Scientist: The target is a bacterial dihydrofolate reductase: MTTSKKPRLTLVAAMAANRTIGIENRLPWRLPEDLKHFKAVTLGKPVVMGRKTWDSIGRPLPGRRNIVVTRQQGWRAEGAEAAHSLDEALALAGDVEEVCLIGGAELYRQAMARADKLCLTEIAQPFDGDAHFPAFAAEDWREAAREAAVGAGGLAYAFVEYLRR

The starting design is a 75-residue minibinder: QSKAEYRAIYRRMLSHLLLLAKERKDPKAVKEAYKTADDFYNSDDDGDAIAKARRMIRSLFPDVSDDEIDAWLNI

Computed backbone of the complex, before any changes:
């Protein structure tokens, strides 16, 4: 009861049925509904990302504090706060309700044991890719919400929330 | 537009065009997508980069909605 309150760590990702999250720093699917959902989920919250994810986006995400994790000494970018570890990034986020980790695959792996919530878009078919969301066990994660839909282009998916058991 | 922002729009544009082209199941569409993105990146145009990208995407894929293009370019 005497410890300071810590922000919720939420991992935000879209993944295929085989857990692909990307190929060659691109999305392998066309799902504008997920791009809108990503914005809605993250807006107004600090976002933490790896340097490759930052490069892929190419600019600060508006209306969100952008915290970039890189081992590259001296890395700087306008509109971003630099961190050299996940721990440092979480400390920089400070006293907030929620921090959203938005990729890439290496940061998701590092953060899985610490995450409080997974906010996933589960795409109902496999896609070939070179980056994957880490496997996680149903014994550790309770499905708290699911909203299934079919995109305008015919792609079946669900927005799913998992809470740590 | 900053140099980094312009490159980011180019990358998002190319990613979107390639997905649209693959749905046509026509190898020429993929080549046209690369050419269109290269033309965007290499053109000497001092206008709004997002508006330029939207115009060029719609020129190649006229049935794609502005809402989808905006979602892709403005995350």
């Amino acid at each position: 009861m005497t410890t300071s309150k810590k922000p919720r760590l939420t991992l935000v990702a879209a993944m295929a049925a085989n857990r692909t999250i990307g190929i060659e720093n691109r999305l392998p699917w066309r799902l504008p509904e997920d791009l809108k959902h990503f914005k809605a989920v993250t807006l107004g919250k600090p976002v933490v990302m790896g340097r490759k994810t930052w490069d892929s986006i190419g600019r600060p995400l508006p209306g969100r504090r952008n915290i970039v994790v890189t081992r590259q000494q001296g890395w700087r970018a306008e509109g971003a706060e630099a961190a050299h570890s996940l721990d440092e990034a979480l400390a920089l986020a400070g006293d907030v309700e929620e921090v959203c980790l938005i990729g890439g695959a290496e940061l998701y792996r590092q953060a899985m044991a610490r995450a409080d919530k997974l906010c996933l878009t589960e795409i109902a078919q496999p896609f070939d890719g070179d980056a994957h969301f880490p496997a996680f066990a149903a014994e550790d994660w309770r499905e708290a919400a699911r909203e299934a839909a079919v995109g305008a282009g015919g792609l079946a998916y669900a927005f799913v929330e998992y809470l740590r058991r | 537009q900053s140099k980094a922002e312009y490159r980011a729009i180019y990358r998002r544009m190319l990613s979107h065009l390639l997905l649209l082209a693959k749905e046509r199941k026509d190898p020429k569409a993929v080549k046209e997508a690369y050419k269109t993105a290269d033309d965007f990146y290499n053109s000497d145009d001092d206008g709004d980069a997002i508006a330029k990208a939207r115009r060029m995407i719609r020129s190649l894929f006229p049935d794609v909605s502005d809402d989808e293009i905006d979602a892709w370019l403005n995350i």

Where do they meet?

Colleague: Binder helix 1 lies along target loops carrying Arg26, Trp29, Arg30 and Arg59. Binder helix 4 meets the target's Arg30, Pro32, Leu35 and Lys36, and the binder's last residue, Ile75, rests against target Leu35, Ile57 and Leu61. The site thus mixes positive charges with hydrophobic patches. All structures and binding effects here come from computation, not experiment.

Scientist: What do L19F, D67T and E68Q do to the starting design?

Colleague: The modelled interaction gets much weaker, with no reliable pose. Binder Leu19 originally lies against target Trp29 and Arg30, while Asp67 and Glu68 on helix 4 form salt bridges to target Lys36 and Arg30. Removing both negative charges is a plausible cause, though the bulkier phenylalanine may contribute.

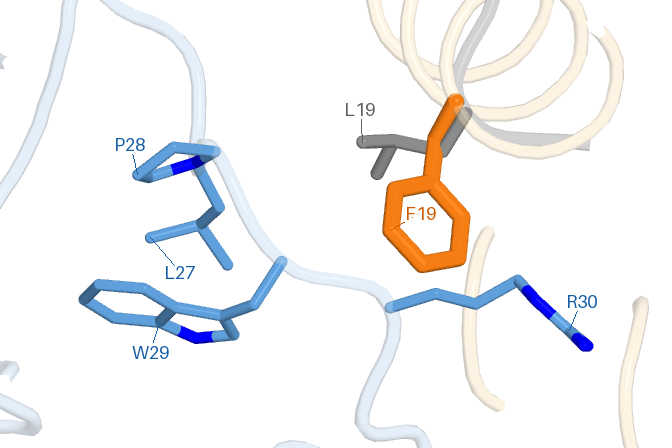
L19F overlaid on the earlier pose near target Trp29 and Arg30, with the old side chain gray, the new one orange and target residues blue. Only one of the repeated predictions is pictured each time, with dashes for its possible hydrogen bonds; the text follows the consensus of the predictions, so the two can differ.

Scientist: And E5I, R11P and E68H, also from the start?

Colleague: Predicted binding is far weaker, and the binder's placement is uncertain. Beforehand, binder Glu5 touches target Arg59, and binder Arg11 hydrogen-bonds to the backbone of target Asp55. Proline may disrupt helix 1, and histidine at 68 lacks the charge that pairs with target Arg30.

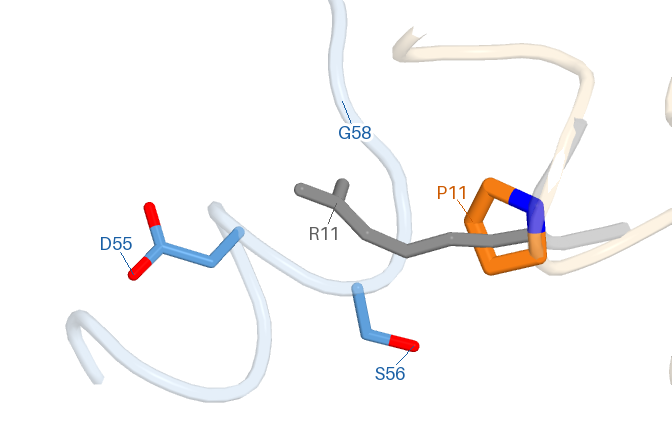
R11P overlaid on the earlier pose near target Asp55, Ser56 and Gly58.

Scientist: What about E68D alone?

Colleague: That weakens the modelled interaction. Aspartate keeps the salt bridge to target Arg30 and the contact with Pro32 but, being one carbon shorter, no longer packs against the arginine. Binder His16 now touches that arginine, and binder Ala71 shifts from target Lys36 to Pro32. Reach seems to matter as well as charge.

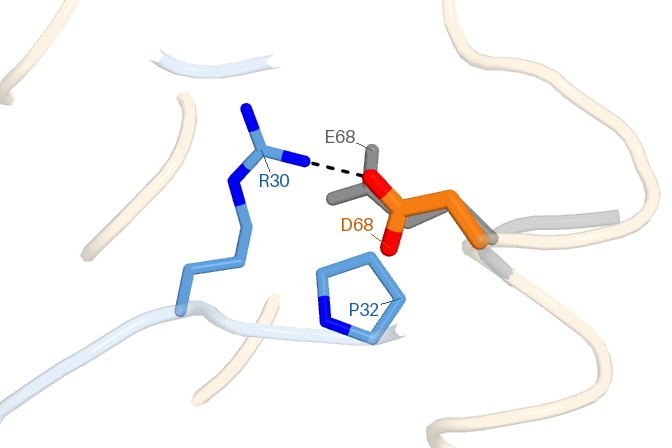
E68D beside target Arg30 and Pro32.

Scientist: How does a design with R11N, L14W and I75Q fare?

Colleague: Its modelled interaction is much weaker, and no dependable pose emerges. Glutamine puts a polar group where binder Ile75 meets the hydrophobic patch, which is probably costly. Binder Arg11's hydrogen bond is also at risk, while Leu14 has no consistent target contact to lose.

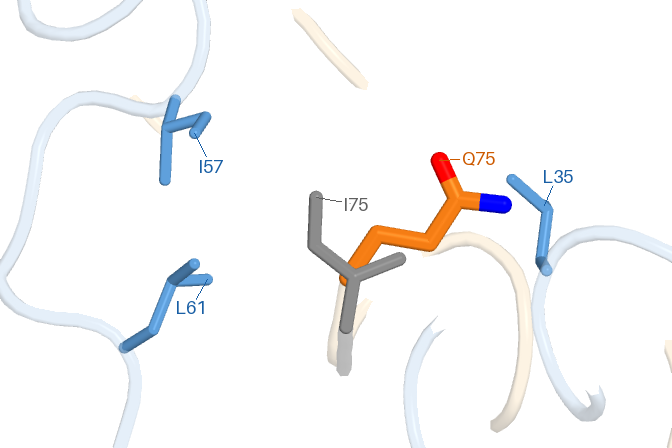
I75Q overlaid on the earlier pose near target Leu35, Ile57 and Leu61.

Scientist: Suppose the only substitution is I75F.

Colleague: The modelled interaction gets stronger, and this design becomes the running best. Binder Phe75 keeps the contacts with target Leu35 and Leu61 and the backbone hydrogen bond to Arg64, while trading target Ile57 for Phe38. The larger aromatic ring probably fills this patch better. Binder Ala8 also gains contact with target Arg59.

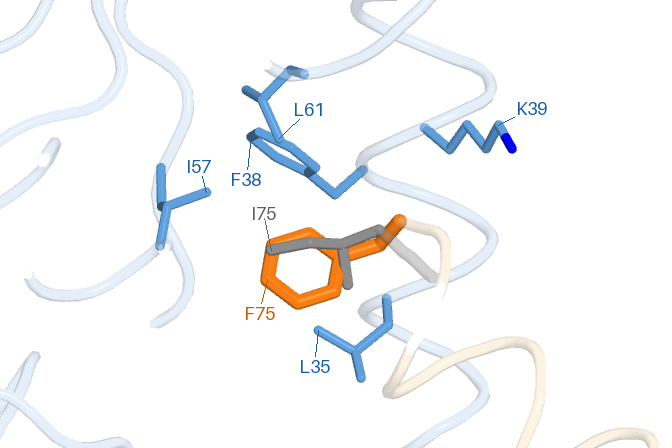
I75F among target Leu35, Phe38, Ile57 and Leu61.

Scientist: From there, what follows from A8R, E23A and F75A?

Colleague: A far weaker modelled interaction, without a trustworthy pose. Binder Ala8 sits against target Gly58 and Arg59, where arginine could bring crowding and repulsion. The new alanines remove the binder's Phe75 ring and the Glu23 carboxylate that pairs with target Arg30. Any of these could be responsible.

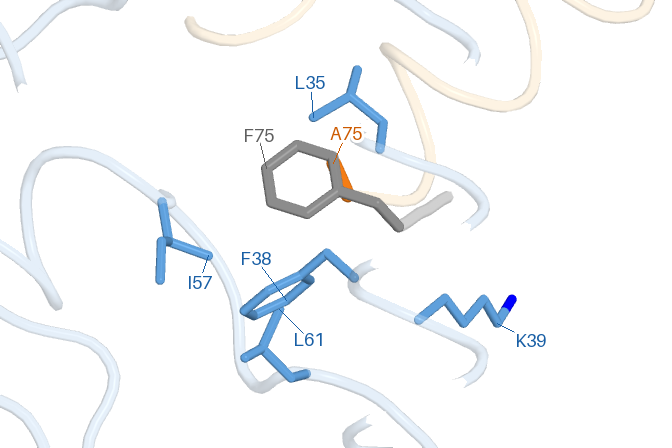
F75A overlaid on the earlier pose near target Leu35, Phe38 and Leu61.

Scientist: What happens with E23W, A71I and N74W?

Colleague: Predicted binding weakens. Binder Trp23 lies against target Trp29 and Arg30 but cannot make glutamate's salt bridge. Binder Ile71 touches target Leu35 instead of Pro32, keeping Lys36. In the terminal loop, position 74 exchanges a backbone hydrogen bond to target Lys39 for contact with Arg59. The added bulk apparently fails to repay the lost polar interactions.

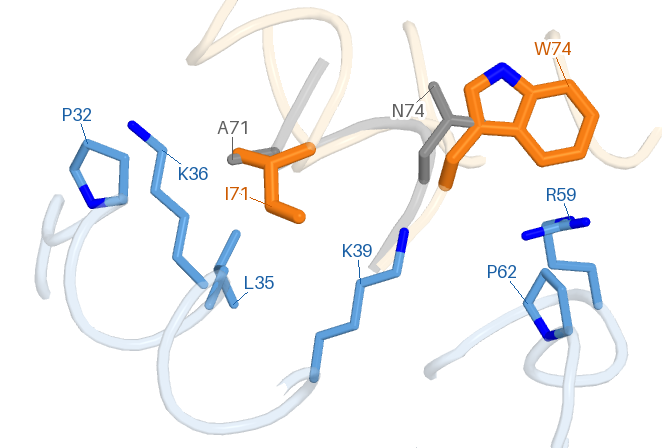
A71I and N74W with target Leu35, Lys36, Lys39 and Arg59.

Scientist: And R12V with L20Y, both in helix 1?

Colleague: The modelled interaction is weaker than in the running best. Binder Arg12 hydrogen-bonds to the backbone of target Ile57 and touches Arg59 despite their like charges, whereas valine makes no lasting contact. Position 20 meets target Arg30 as either residue, so the loss at 12 is the likelier explanation.

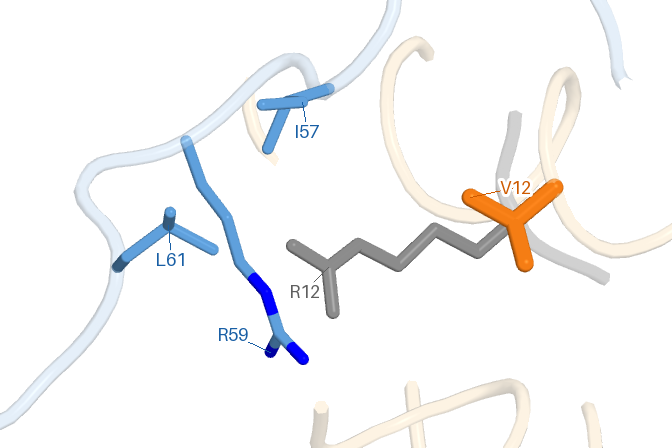
R12V near target Ile57, Arg59 and Leu61.

Scientist: What do S15T, R54K and F75I give?

Colleague: Much weaker predicted binding, with the pose unresolved. Binder Ser15 only grazes target Arg26, and binder Arg54, in helix 3, has no stable target contact. Giving up Phe75 probably hurts, but the starting design docks with isoleucine there, so the contacts don't explain the size of the drop.

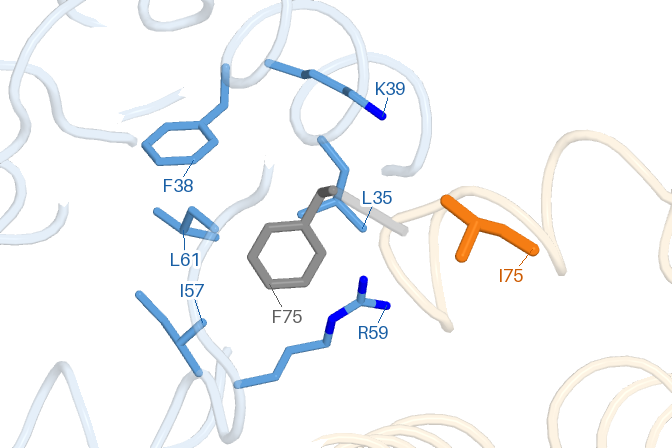
F75I overlaid on the earlier pose near target Leu35, Phe38 and Leu61.

Scientist: How about R12K with A71V?

Colleague: The modelled interaction is essentially unchanged, so neither is carried forward. Binder Lys12 keeps the hydrogen bond to target Ile57, suggesting that another long donor can serve. Binder Val71 swaps target Pro32 for Leu35. Elsewhere, binder Asn74's backbone bond moves from target Lys39 to Arg59, while binder Ala8 and Phe75 lose target Arg59 and Leu61, respectively.

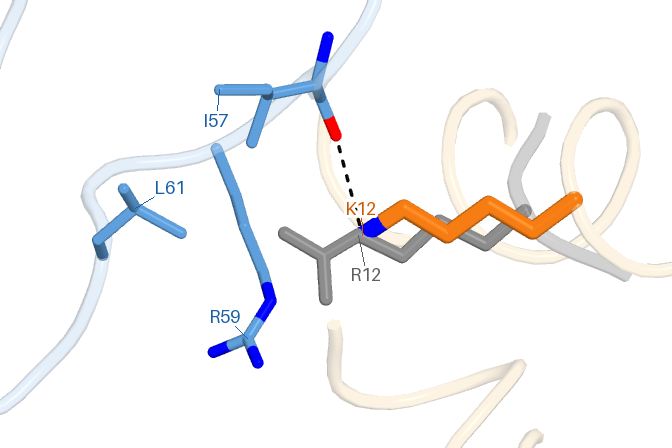
R12K near target Ile57, Arg59 and Leu61.

Scientist: What is the effect of R12M, D67R and F75W?

Colleague: Together they weaken the modelled interaction. Binder Met12 loses the hydrogen bond, and binder Arg67 turns a salt bridge with target Lys36 into a meeting of like charges. Binder Trp75 still occupies the hydrophobic patch, touching target Leu35, Phe38 and Ile57, so its own effect is unclear.

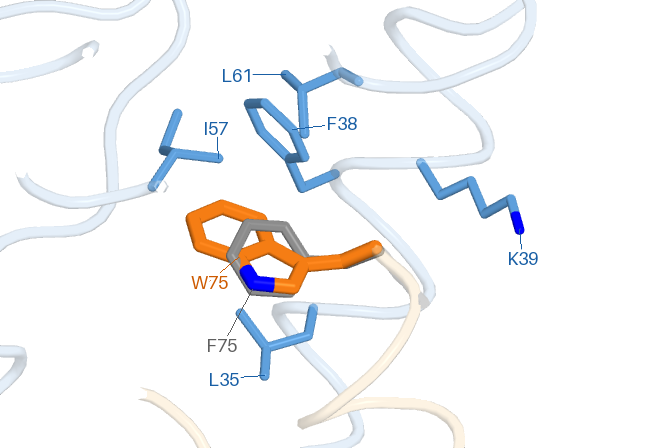
F75W among target Leu35, Phe38, Ile57 and Leu61.

Scientist: And S15H with W72Y?

Colleague: The modelled interaction strengthens, and both join Phe75 in the running best. Where serine only brushes target Arg26, binder His15 rests against it and hydrogen-bonds to the backbone of target Leu27. On helix 4, Tyr72 keeps tryptophan's contact with target Leu35, adds Pro32 and hydrogen-bonds to the Leu31 backbone. Both rings offer a polar group to the target's main chain, but their contributions can't be separated.

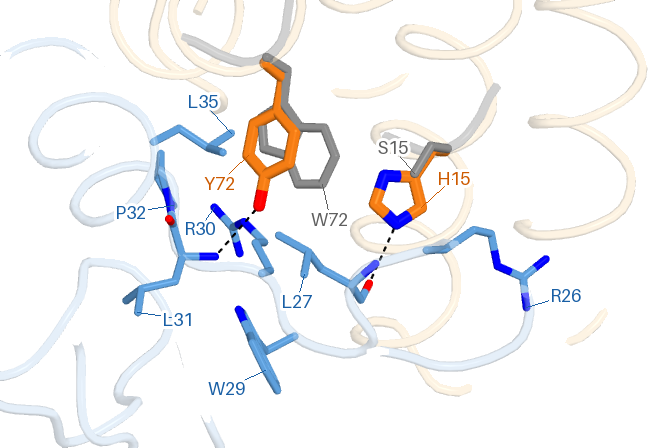
W72Y and S15H with target Arg26, Leu27, Leu31, Pro32 and Leu35.

Scientist: What does L19I do to that design?

Colleague: It makes the modelled interaction weaker. Binder Ile19 keeps target Arg30 but loses Trp29, and binder His15 loses its hydrogen bond to target Leu27. Isoleucine branches closer to the backbone than leucine, so the cause is probably shape.

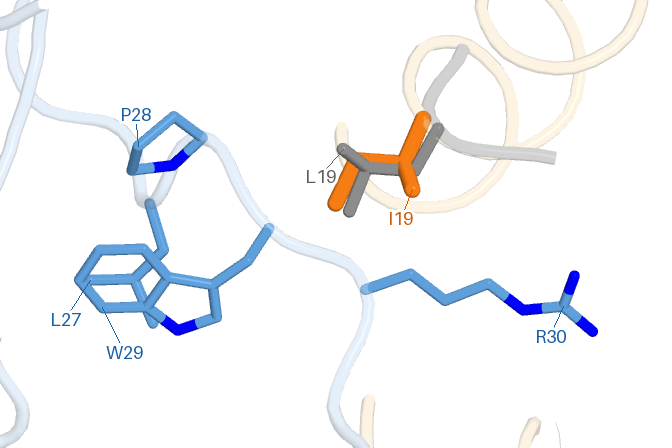
L19I beside target Leu27, Trp29 and Arg30.

Scientist: How do E23P and Y72S turn out?

Colleague: Predicted binding becomes much weaker. Binder Pro23 loses the salt bridge and packing with target Arg30 and may distort helix 1. Binder Ser72 only skims target Pro32 and Leu35 and makes no bond to Leu31. Serine has a hydroxyl, but presumably cannot deliver it as far as tyrosine does.

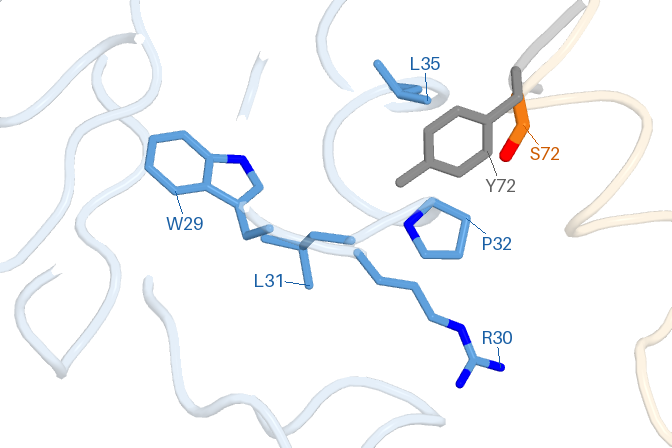
Y72S near target Leu31, Pro32 and Leu35.

Scientist: What about N42K, M56F and N74D?

Colleague: The modelled interaction gets stronger, and all three enter the running best. Binder Asp74 keeps the backbone hydrogen bond to target Lys39 and adds a salt bridge to Arg59, the most visible explanation. Positions 42 and 56, in binder helices 2 and 3, have no persistent target contact before or after, though they could act through the fold.

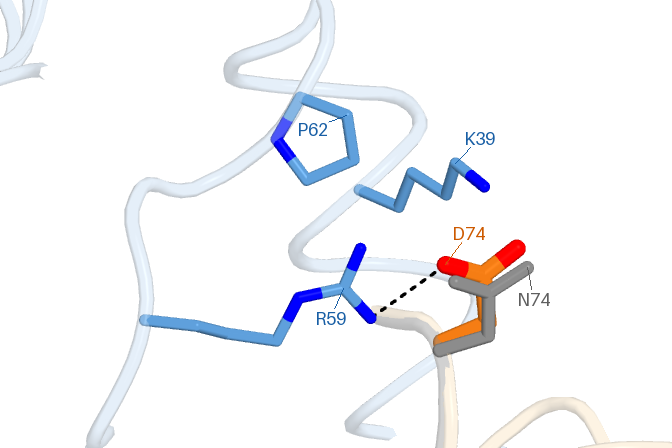
N74D with target Lys39, Arg59 and Pro62.

Scientist: How does E68D behave in this background?

Colleague: Here the modelled interaction is far weaker, with no credible pose. In the running best, binder Glu68 pairs with target Arg30 and touches Pro32. Shorter reach is again a reasonable inference, but the contacts don't show why the penalty is larger than in the starting design.

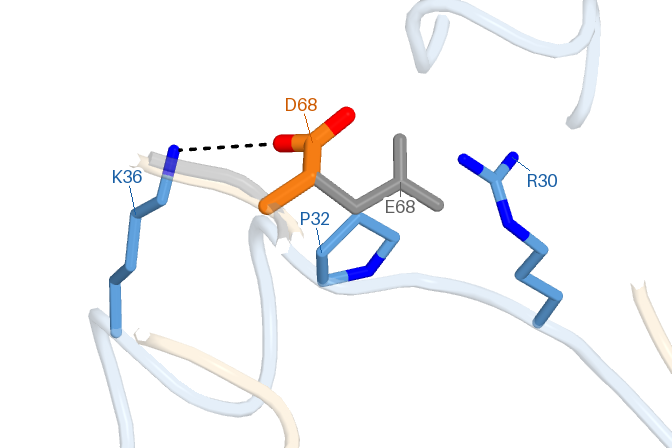
E68D overlaid on the earlier pose near target Arg30, Pro32 and Lys36.

Scientist: And E68D together with D74A?

Colleague: The modelled interaction again weakens greatly, and the binder can't be placed reliably. Alanine at 74 cannot form the salt bridge to target Arg59, but E68D alone already causes a large drop, so the cost of D74A is unknown.

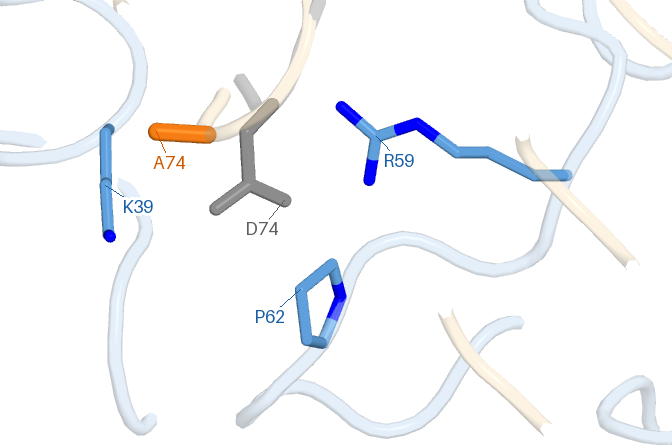
D74A overlaid on the earlier pose near target Lys39, Arg59 and Pro62.

Scientist: Which design is best overall?

Colleague: The one carrying S15H, N42K, M56F, W72Y, N74D and I75F. Its modelled interaction is far stronger than the starting design's, and its interface is predicted with confidence. Its sequence is: QSKAEYRAIYRRMLHHLLLLAKERKDPKAVKEAYKTADDFYKSDDDGDAIAKARRFIRSLFPDVSDDEIDAYLDF

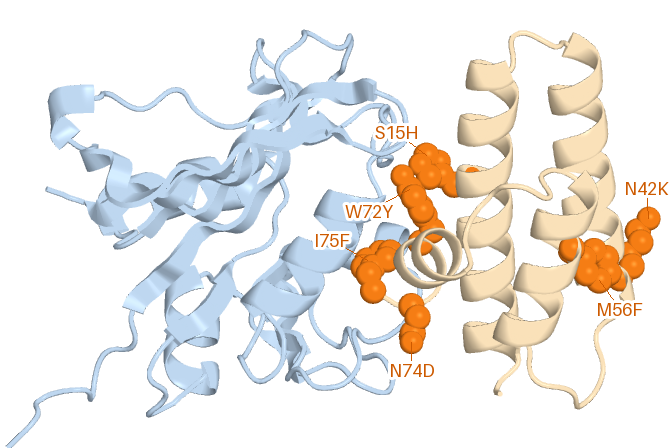
The final complex, with the target pale blue, the binder pale orange and side chains that differ from the start as orange spheres.

Scientist: So what does this target want from a binder?

Colleague: The predictions favor hydrophobic packing bordered by acids. Phenylalanine at binder position 75 suits target Leu35, Phe38, Ile57 and Leu61, and leucine at 19 suits target Trp29 and Arg30. Binder Glu23 and Glu68 pair with target Arg30, while binder Asp67 and Asp74 pair with target Lys36 and Arg59, respectively. They also favor side chains that hydrogen-bond to the target's backbone: arginine or lysine at 12, histidine at 15 and tyrosine at 72. Single substitutions support the choices at 19, 68 and 75; the rest are inferred from combinations.

The predictions argue against shortening Glu68 or putting isoleucine at 19. Less directly, they discourage neutralizing or reversing the interface acids, placing proline in helix 1, shrinking the ring at 72 to serine, and using a small or polar residue at 75.